A tryptophan on a β-strand formed the centre of the binding site on MXAN_1729, a UPF0386 protein from Myxococcus xanthus. Its partner in this series was a minibinder of 70 residues. Every structure and every verdict on binding came from prediction, and none was measured.

Target sequence: MNVSRKELRVLNVLAQGGRILKHKDENGRLTHVACVTPEGWQLSLCTLEVFQQLKRRKLISSVKGGPYLITRLGLQALCGSSKTR

Starting binder: QILVFRSAADALKAIHNDLQGRPVRVRYNGRLRPGRAAMERRGDEAYVAVRFDDDPNISLSVRVPRRLLQ

A model of the two together, with the target as the first chain:
Amino acid sequence: MNVSRKELRVLNVLAQGGRILKHKDENGRLTHVACVTPEGWQLSLCTLEVFQQLKRRKLISSVKGGPYLITRLGLQALCGSSKTR
Amino acid sequence: QILVFRSAADALKAIHNDLQGRPVRVRYNGRLRPGRAAMERRGDEAYVAVRFDDDPNISLSVRVPRRLLQ
Repeated sequence: MNVSRKELRVLNVLAQGGRILKHKDENGRLTHVACVTPEGWQLSLCTLEVFQQLKRRKLISSVKGGPYLITRLGLQALCGSSKTR
Repeated sequence: QILVFRSAADALKAIHNDLQGRPVRVRYNGRLRPGRAAMERRGDEAYVAVRFDDDPNISLSVRVPRRLLQ
């Protein structure tokens, strides 16, 4: 699985307790996302494109429209990349 | 003097300092990392932003509530 450096950084924030929130306009269209660290910061490198890639690869998911969190597959991708020294 | 932001809340407490280009240490991924702060305006909203000295591609921000700007 080919996971970019930006994707790994987002996954690591989520594994630490961060979350991704979606923001929609009044018509329900997705306008942007916010990746929020456990310390309360918005992480700028988590663009809509990065979010869509993580979602497409099932490395993140949400339940009933809640915030997006890391999946088991996402944890496996993060762990596999950090193994190499 | 180096400011320490252990959370975004610490940055919000520091908004009345001169933050432009200010050296800071910021907790990220479990450790304090050196960076530089700035105040940024985005439309009618103000943000505190931080960029890290060792990884300029990472930028953190937090919105400053309007009540704190008075």

In the starting model, binder residues F5, A8, A11, V26, V50, L60 and V62 surrounded that tryptophan, W41. The binder's fourth strand paired with the target backbone at Q42 and S44, and binder D55 formed a salt bridge with R9 on a target helix.

## S61T

Binder S61, in the fourth strand, shared a backbone hydrogen bond with target Q42. From the prediction, it seemed that S61T left affinity slightly higher, and the mutant became the running best. Threonine made the same bond, so the contacts did not explain the gain. Its β-branched side chain may have steadied the strand.

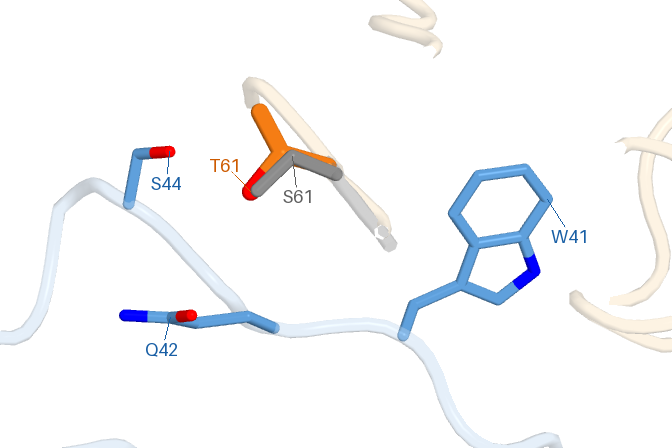
S61T near target W41, Q42 and S44, with the old side chain gray, the new one orange and target residues blue. In every panel, a dashed line is a polar contact in that particular model; the description keeps to bonds found in a majority of the models.

## L60E

The adjacent binder residue, L60, lay against target W41 and L43. Introduced into this binder, L60E was a severe setback for predicted binding and was discarded. The complex could no longer be modelled reliably. A carboxylate is costly to strip of water, and it probably could not stand in for leucine against these nonpolar side chains.

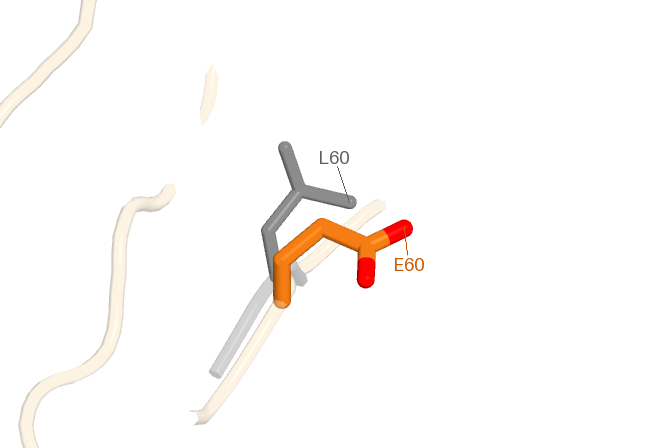
L60E, with the old binder laid onto the new pose and no target residue close enough to draw.

## F5L, N29G, Y47W and I58G

In the binder's loops, F5 touched target W41, I58 rested on R9, and N29 grazed N12, V13, Q16 and E39. Binder Y47, in the third strand, had no steady partner. The four replacements were predicted to leave the binder holding the target less tightly, and were dropped.

L5 still met W41 and W47 reached Q42, but both glycines made only marginal contact. Binder R27 and L60 parted from target E39 and L43, respectively, and binder R33 approached the like-charged R9. Looser loops and lost packing may have contributed, though no single cause was isolated.

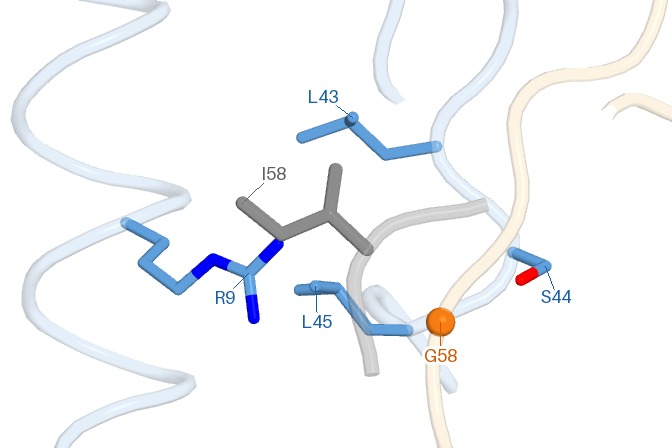
I58G with target R9, L43, S44 and L45.

## S59T

Binder S59, in the fourth strand, paired with the backbone of target S44. Modelled binding under S59T was slightly improved, and the replacement joined S61T in the running best. The hydrogen bond was unchanged, which left threonine's preference for strands as a possible reason.

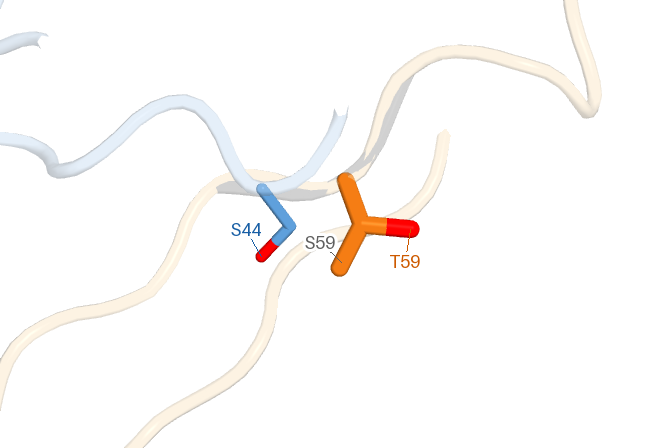
S59T with target S44.

## N29L

Binder loop residue N29 only brushed target N12, V13, Q16 and E39. It appeared that N29L left computed affinity about where it was, so N29 stayed. Leucine settled against V13 and Q16, and both it and binder G30 made backbone hydrogen bonds to E39. Meanwhile binder Y28 exchanged target V13 for T37, and binder L60 lost L43. Gains and losses may have cancelled.

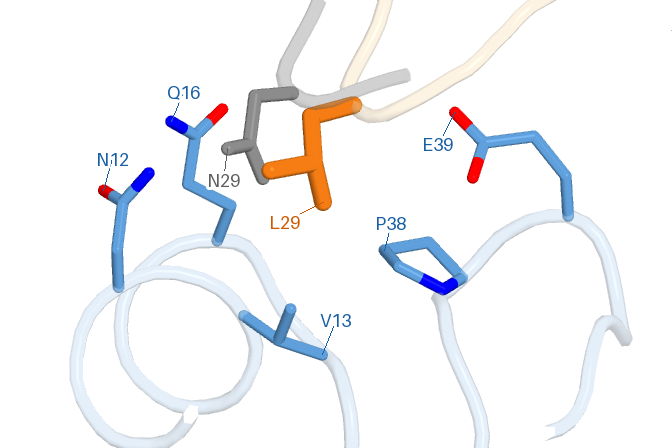
N29L with target N12, V13, Q16, P38 and E39.

## T59V

Binder T59 held target S44 through the backbone. In this binder, T59V was a neutral change for predicted binding and was not adopted. Valine kept the pairing and added a further backbone hydrogen bond to S44. Since valine is branched like threonine but has no hydroxyl, shape probably mattered more here than polarity.

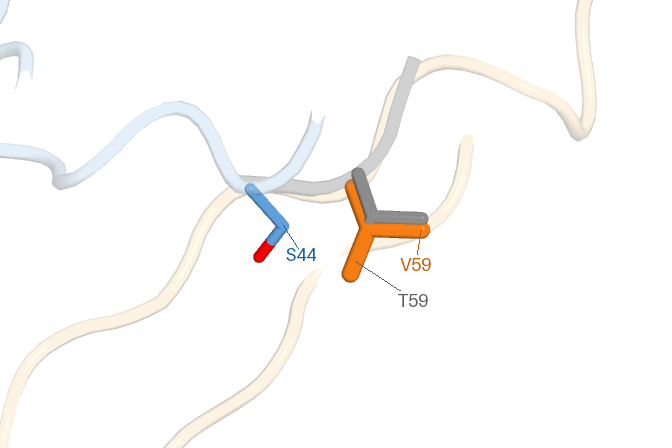
T59V with target S44.

## G35A

G35, in the binder's second strand, had no lasting contact with the target. G35A was expected to leave the binder attached about as tightly, and the running best stood. Alanine found no partner either, although binder N29 gained a hydrogen bond to the backbone of target R85. The added methyl group was apparently tolerated outside the interface.

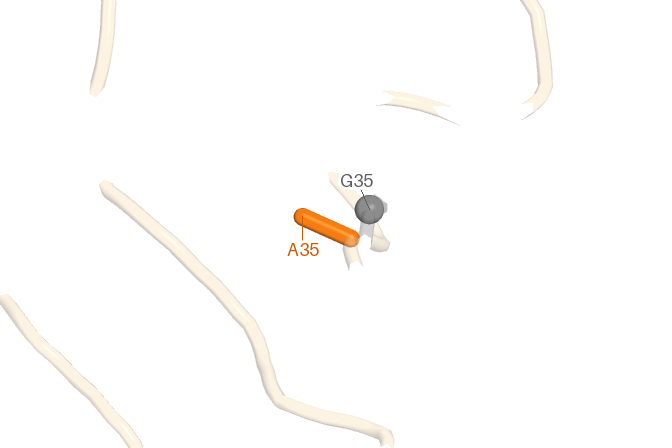
G35A, with no target residue close enough to draw.

## H16G, R27A, M39Y and T61S

Binder R27, in the first strand, leaned on target E39, and T61 paired with Q42. Binder H16, in a loop, and M39, in the second strand, made no steady contact. Computed binding under these replacements was impaired, and none was kept.

A27 merely skimmed E39 and W41, S61 kept the backbone bond, and G16 and Y39 remained unengaged. Binder L60 lost target L43, while Y28 and T59 gained packing on T37 and S44. Shortening R27 and undoing S61T were plausible costs, but effects on the fold could not be excluded.

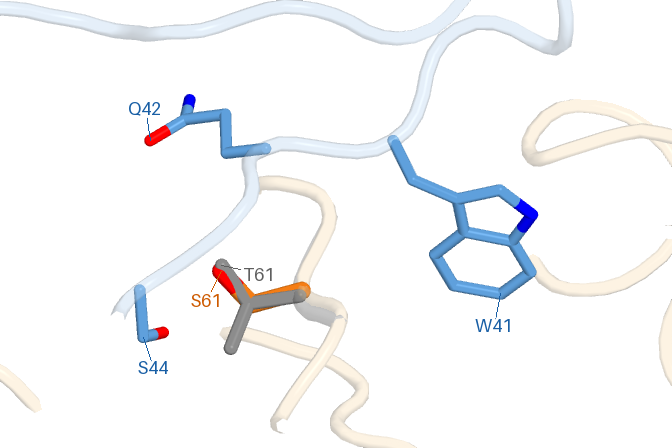
T61S with target W41, Q42 and S44.

## N29L, R31E, T59V and T61S

Binder N29 lay loosely by the target helix, second-strand R31 had no steady partner, and T59 and T61 paired with target S44 and Q42. Together, the replacements seemed to leave predicted affinity unchanged, and the running best was retained.

L29 engaged V13, Q16 and E39 as it had alone, again with shifts at binder Y28 and L60. V59 added packing on S44, the strand pairing survived, and E31 stayed clear of the target. Small gains may have offset the return to serine.

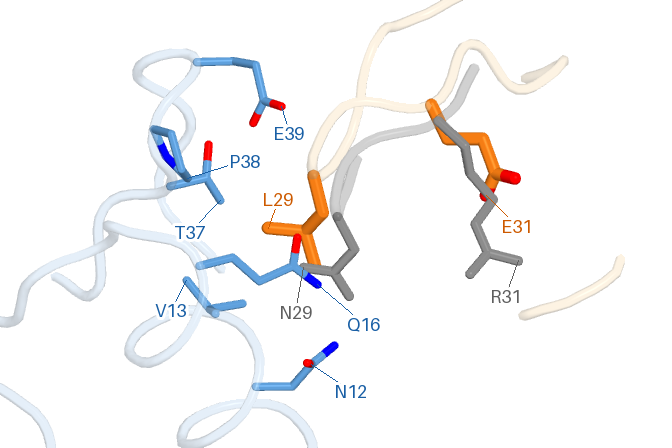
N29L and R31E with target N12, V13, Q16, T37, P38 and E39.

## S7H, V26Y, R27N and V62S

Binder S7, in a loop, and R27 had been modelled against target E39, while the strand residues V26 and V62 flanked W41. This combination was a major setback for modelled binding and was rejected.

H7 touched E39, Y26 and S62 still met W41, and S62 hydrogen-bonded to the backbone of target G40. Binder R6 gained bonds to E39 and W41. However, N27 lost contact, the D55 bridge to target R9 broke, and binder R33 drew near that arginine. One bulky and one polar replacement may have distorted the tryptophan pocket, though neither was tested alone.

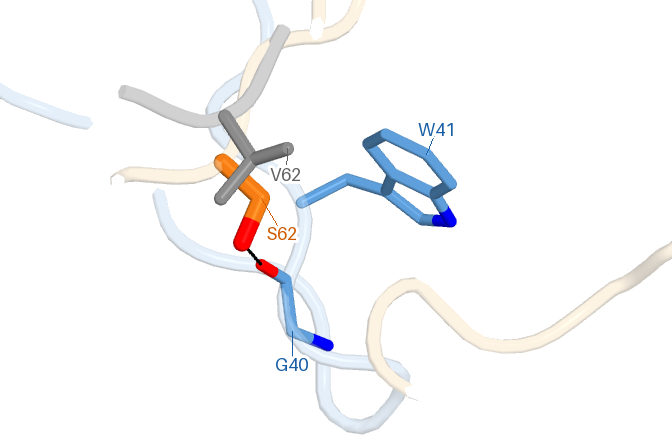
V62S with target G40 and W41.

## D55Y

Binder loop residue D55 formed a salt bridge with target R9. By prediction, D55Y left the binder gripping about as tightly, and aspartate stayed. Tyrosine lay against R9 instead. Aromatic rings associate readily with arginine, so this contact may have compensated, or the bridge may have been worth little.

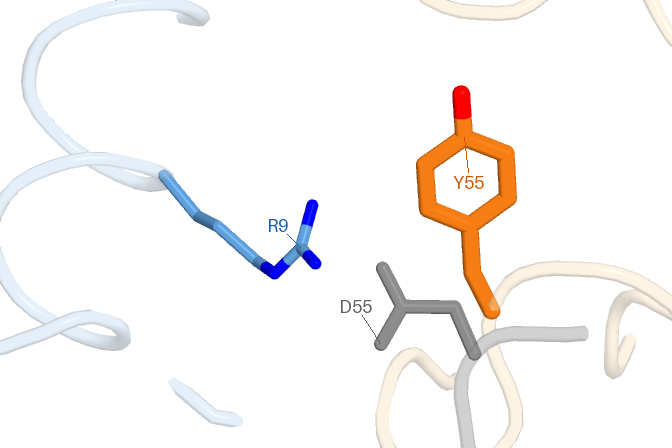
D55Y with target R9.

## N29L, Y47W, N57E and T59V

Binder N29 grazed the target helix, loop residue N57 brushed target L45, Y47 had no steady partner, and T59 paired with S44. Predicted binding under these replacements was improved, and all four entered the running best.

E57 formed salt bridges with target R5 and R9 and lay against K6 and L45. W47 reached Q42, L29 covered V13 and Q16, and V59 rested on S44. An acid facing this basic patch was an attractive explanation, since N29L and T59V had each been neutral alone. Still, neither N57E nor Y47W was isolated, so the credit belonged to the set.

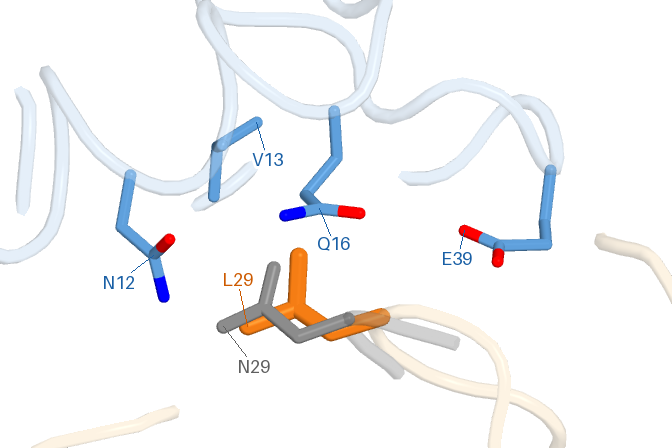
N29L with target N12, V13, Q16 and E39.

## D55E

Binder D55 now shared target R9 with E57. It seemed that D55E left computed affinity where it was, and it was not carried forward. The longer acid kept the salt bridge, while E57 moved its packing from target K6 to R9. With charge conserved, the loop presumably absorbed the extra length.

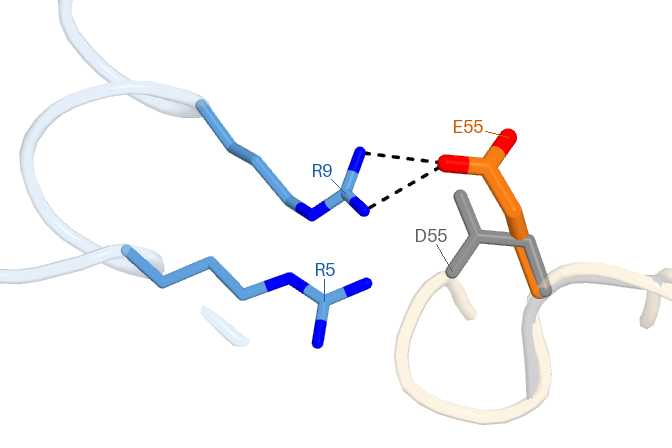
D55E with target R5 and R9.

## L29Y

Binder L29 sat against target V13 and Q16. Introduced into the running best, L29Y was a setback for predicted binding, so leucine remained. Tyrosine kept both contacts and added target N12 and R85, but binder Y28 lost T37, and E57 lost both K6 and its bridge to R9. The larger ring may have nudged the binder away from better interactions.

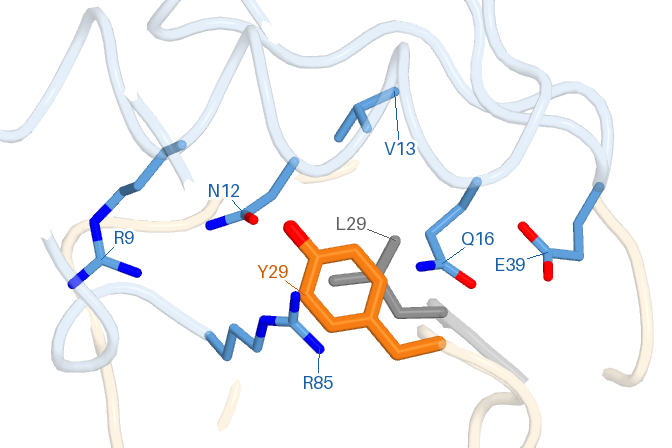
L29Y with target R9, N12, V13, Q16, E39 and R85.

## D55Y alongside E57

Binder D55 still bridged to target R9. In this background too, D55Y was expected to leave binding about as tight, and it was not kept. The tyrosine scarcely reached R9 this time, which suggested that the bridge from position 55 was dispensable.

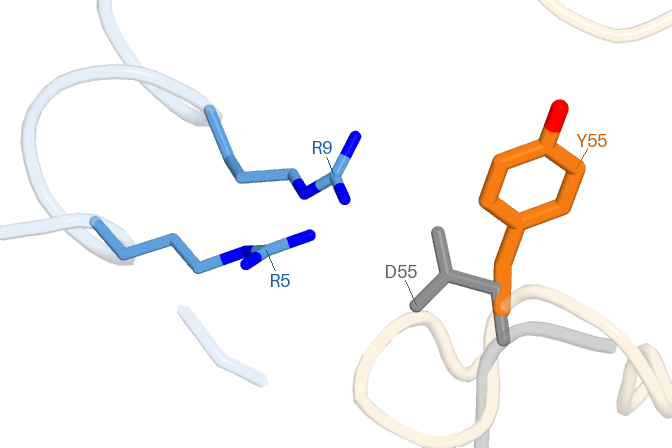
D55Y with target R5 and R9.

## A8Y

A8, in the binder's first helix, shared a backbone hydrogen bond with target E39 and touched G40 and W41. Modelled binding under A8Y was preserved, and alanine was retained. Tyrosine made the same contacts, with small exchanges elsewhere, so the ring apparently added little.

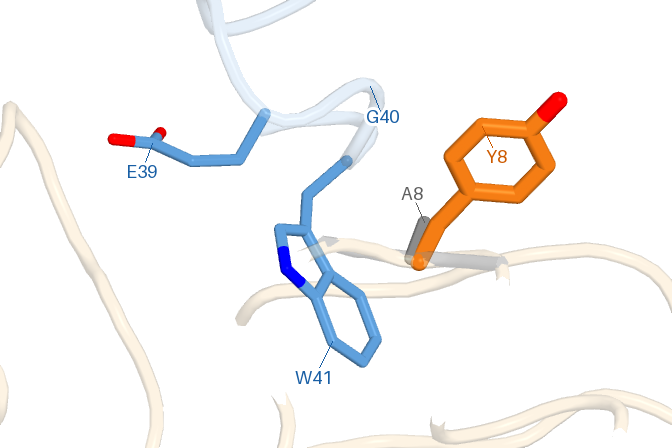
A8Y with target E39, G40 and W41.

## What the target favored

The best design carried N29L, Y47W, N57E, S59V and S61T. It had a confidently modelled interface and was predicted to bind far better than the start.

Final binder: QILVFRSAADALKAIHNDLQGRPVRVRYLGRLRPGRAAMERRGDEAWVAVRFDDDPEIVLTVRVPRRLLQ

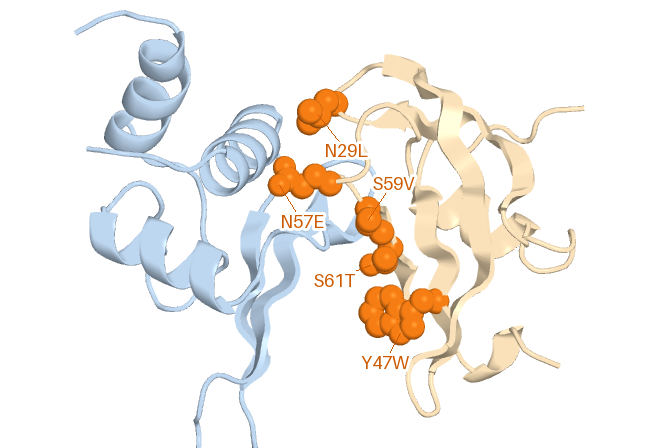
The whole final complex, with the target pale blue, the binder pale orange and side chains that differ from the start as orange spheres.

The predictions favored a nonpolar pocket for target W41, built from binder F5, A8, A11, V26, V50, L60 and V62, with room for a larger residue at position 8. Beside it, they favored a strand paired with target Q42 and S44, with a slight preference for β-branched residues at binder positions 59 and 61. At the rim, the best combination set binder E57 against target R5 and R9, W47 against Q42, and L29 against V13 and Q16. Binder position 55 accepted either acid or tyrosine.

The predictions argued against a negative charge at binder position 60 and against tyrosine at 29. Less certainly, because the replacements came in groups, they discouraged bulky or polar substitutes for V26 and V62, glycines in the contact loops, and the loss of R27.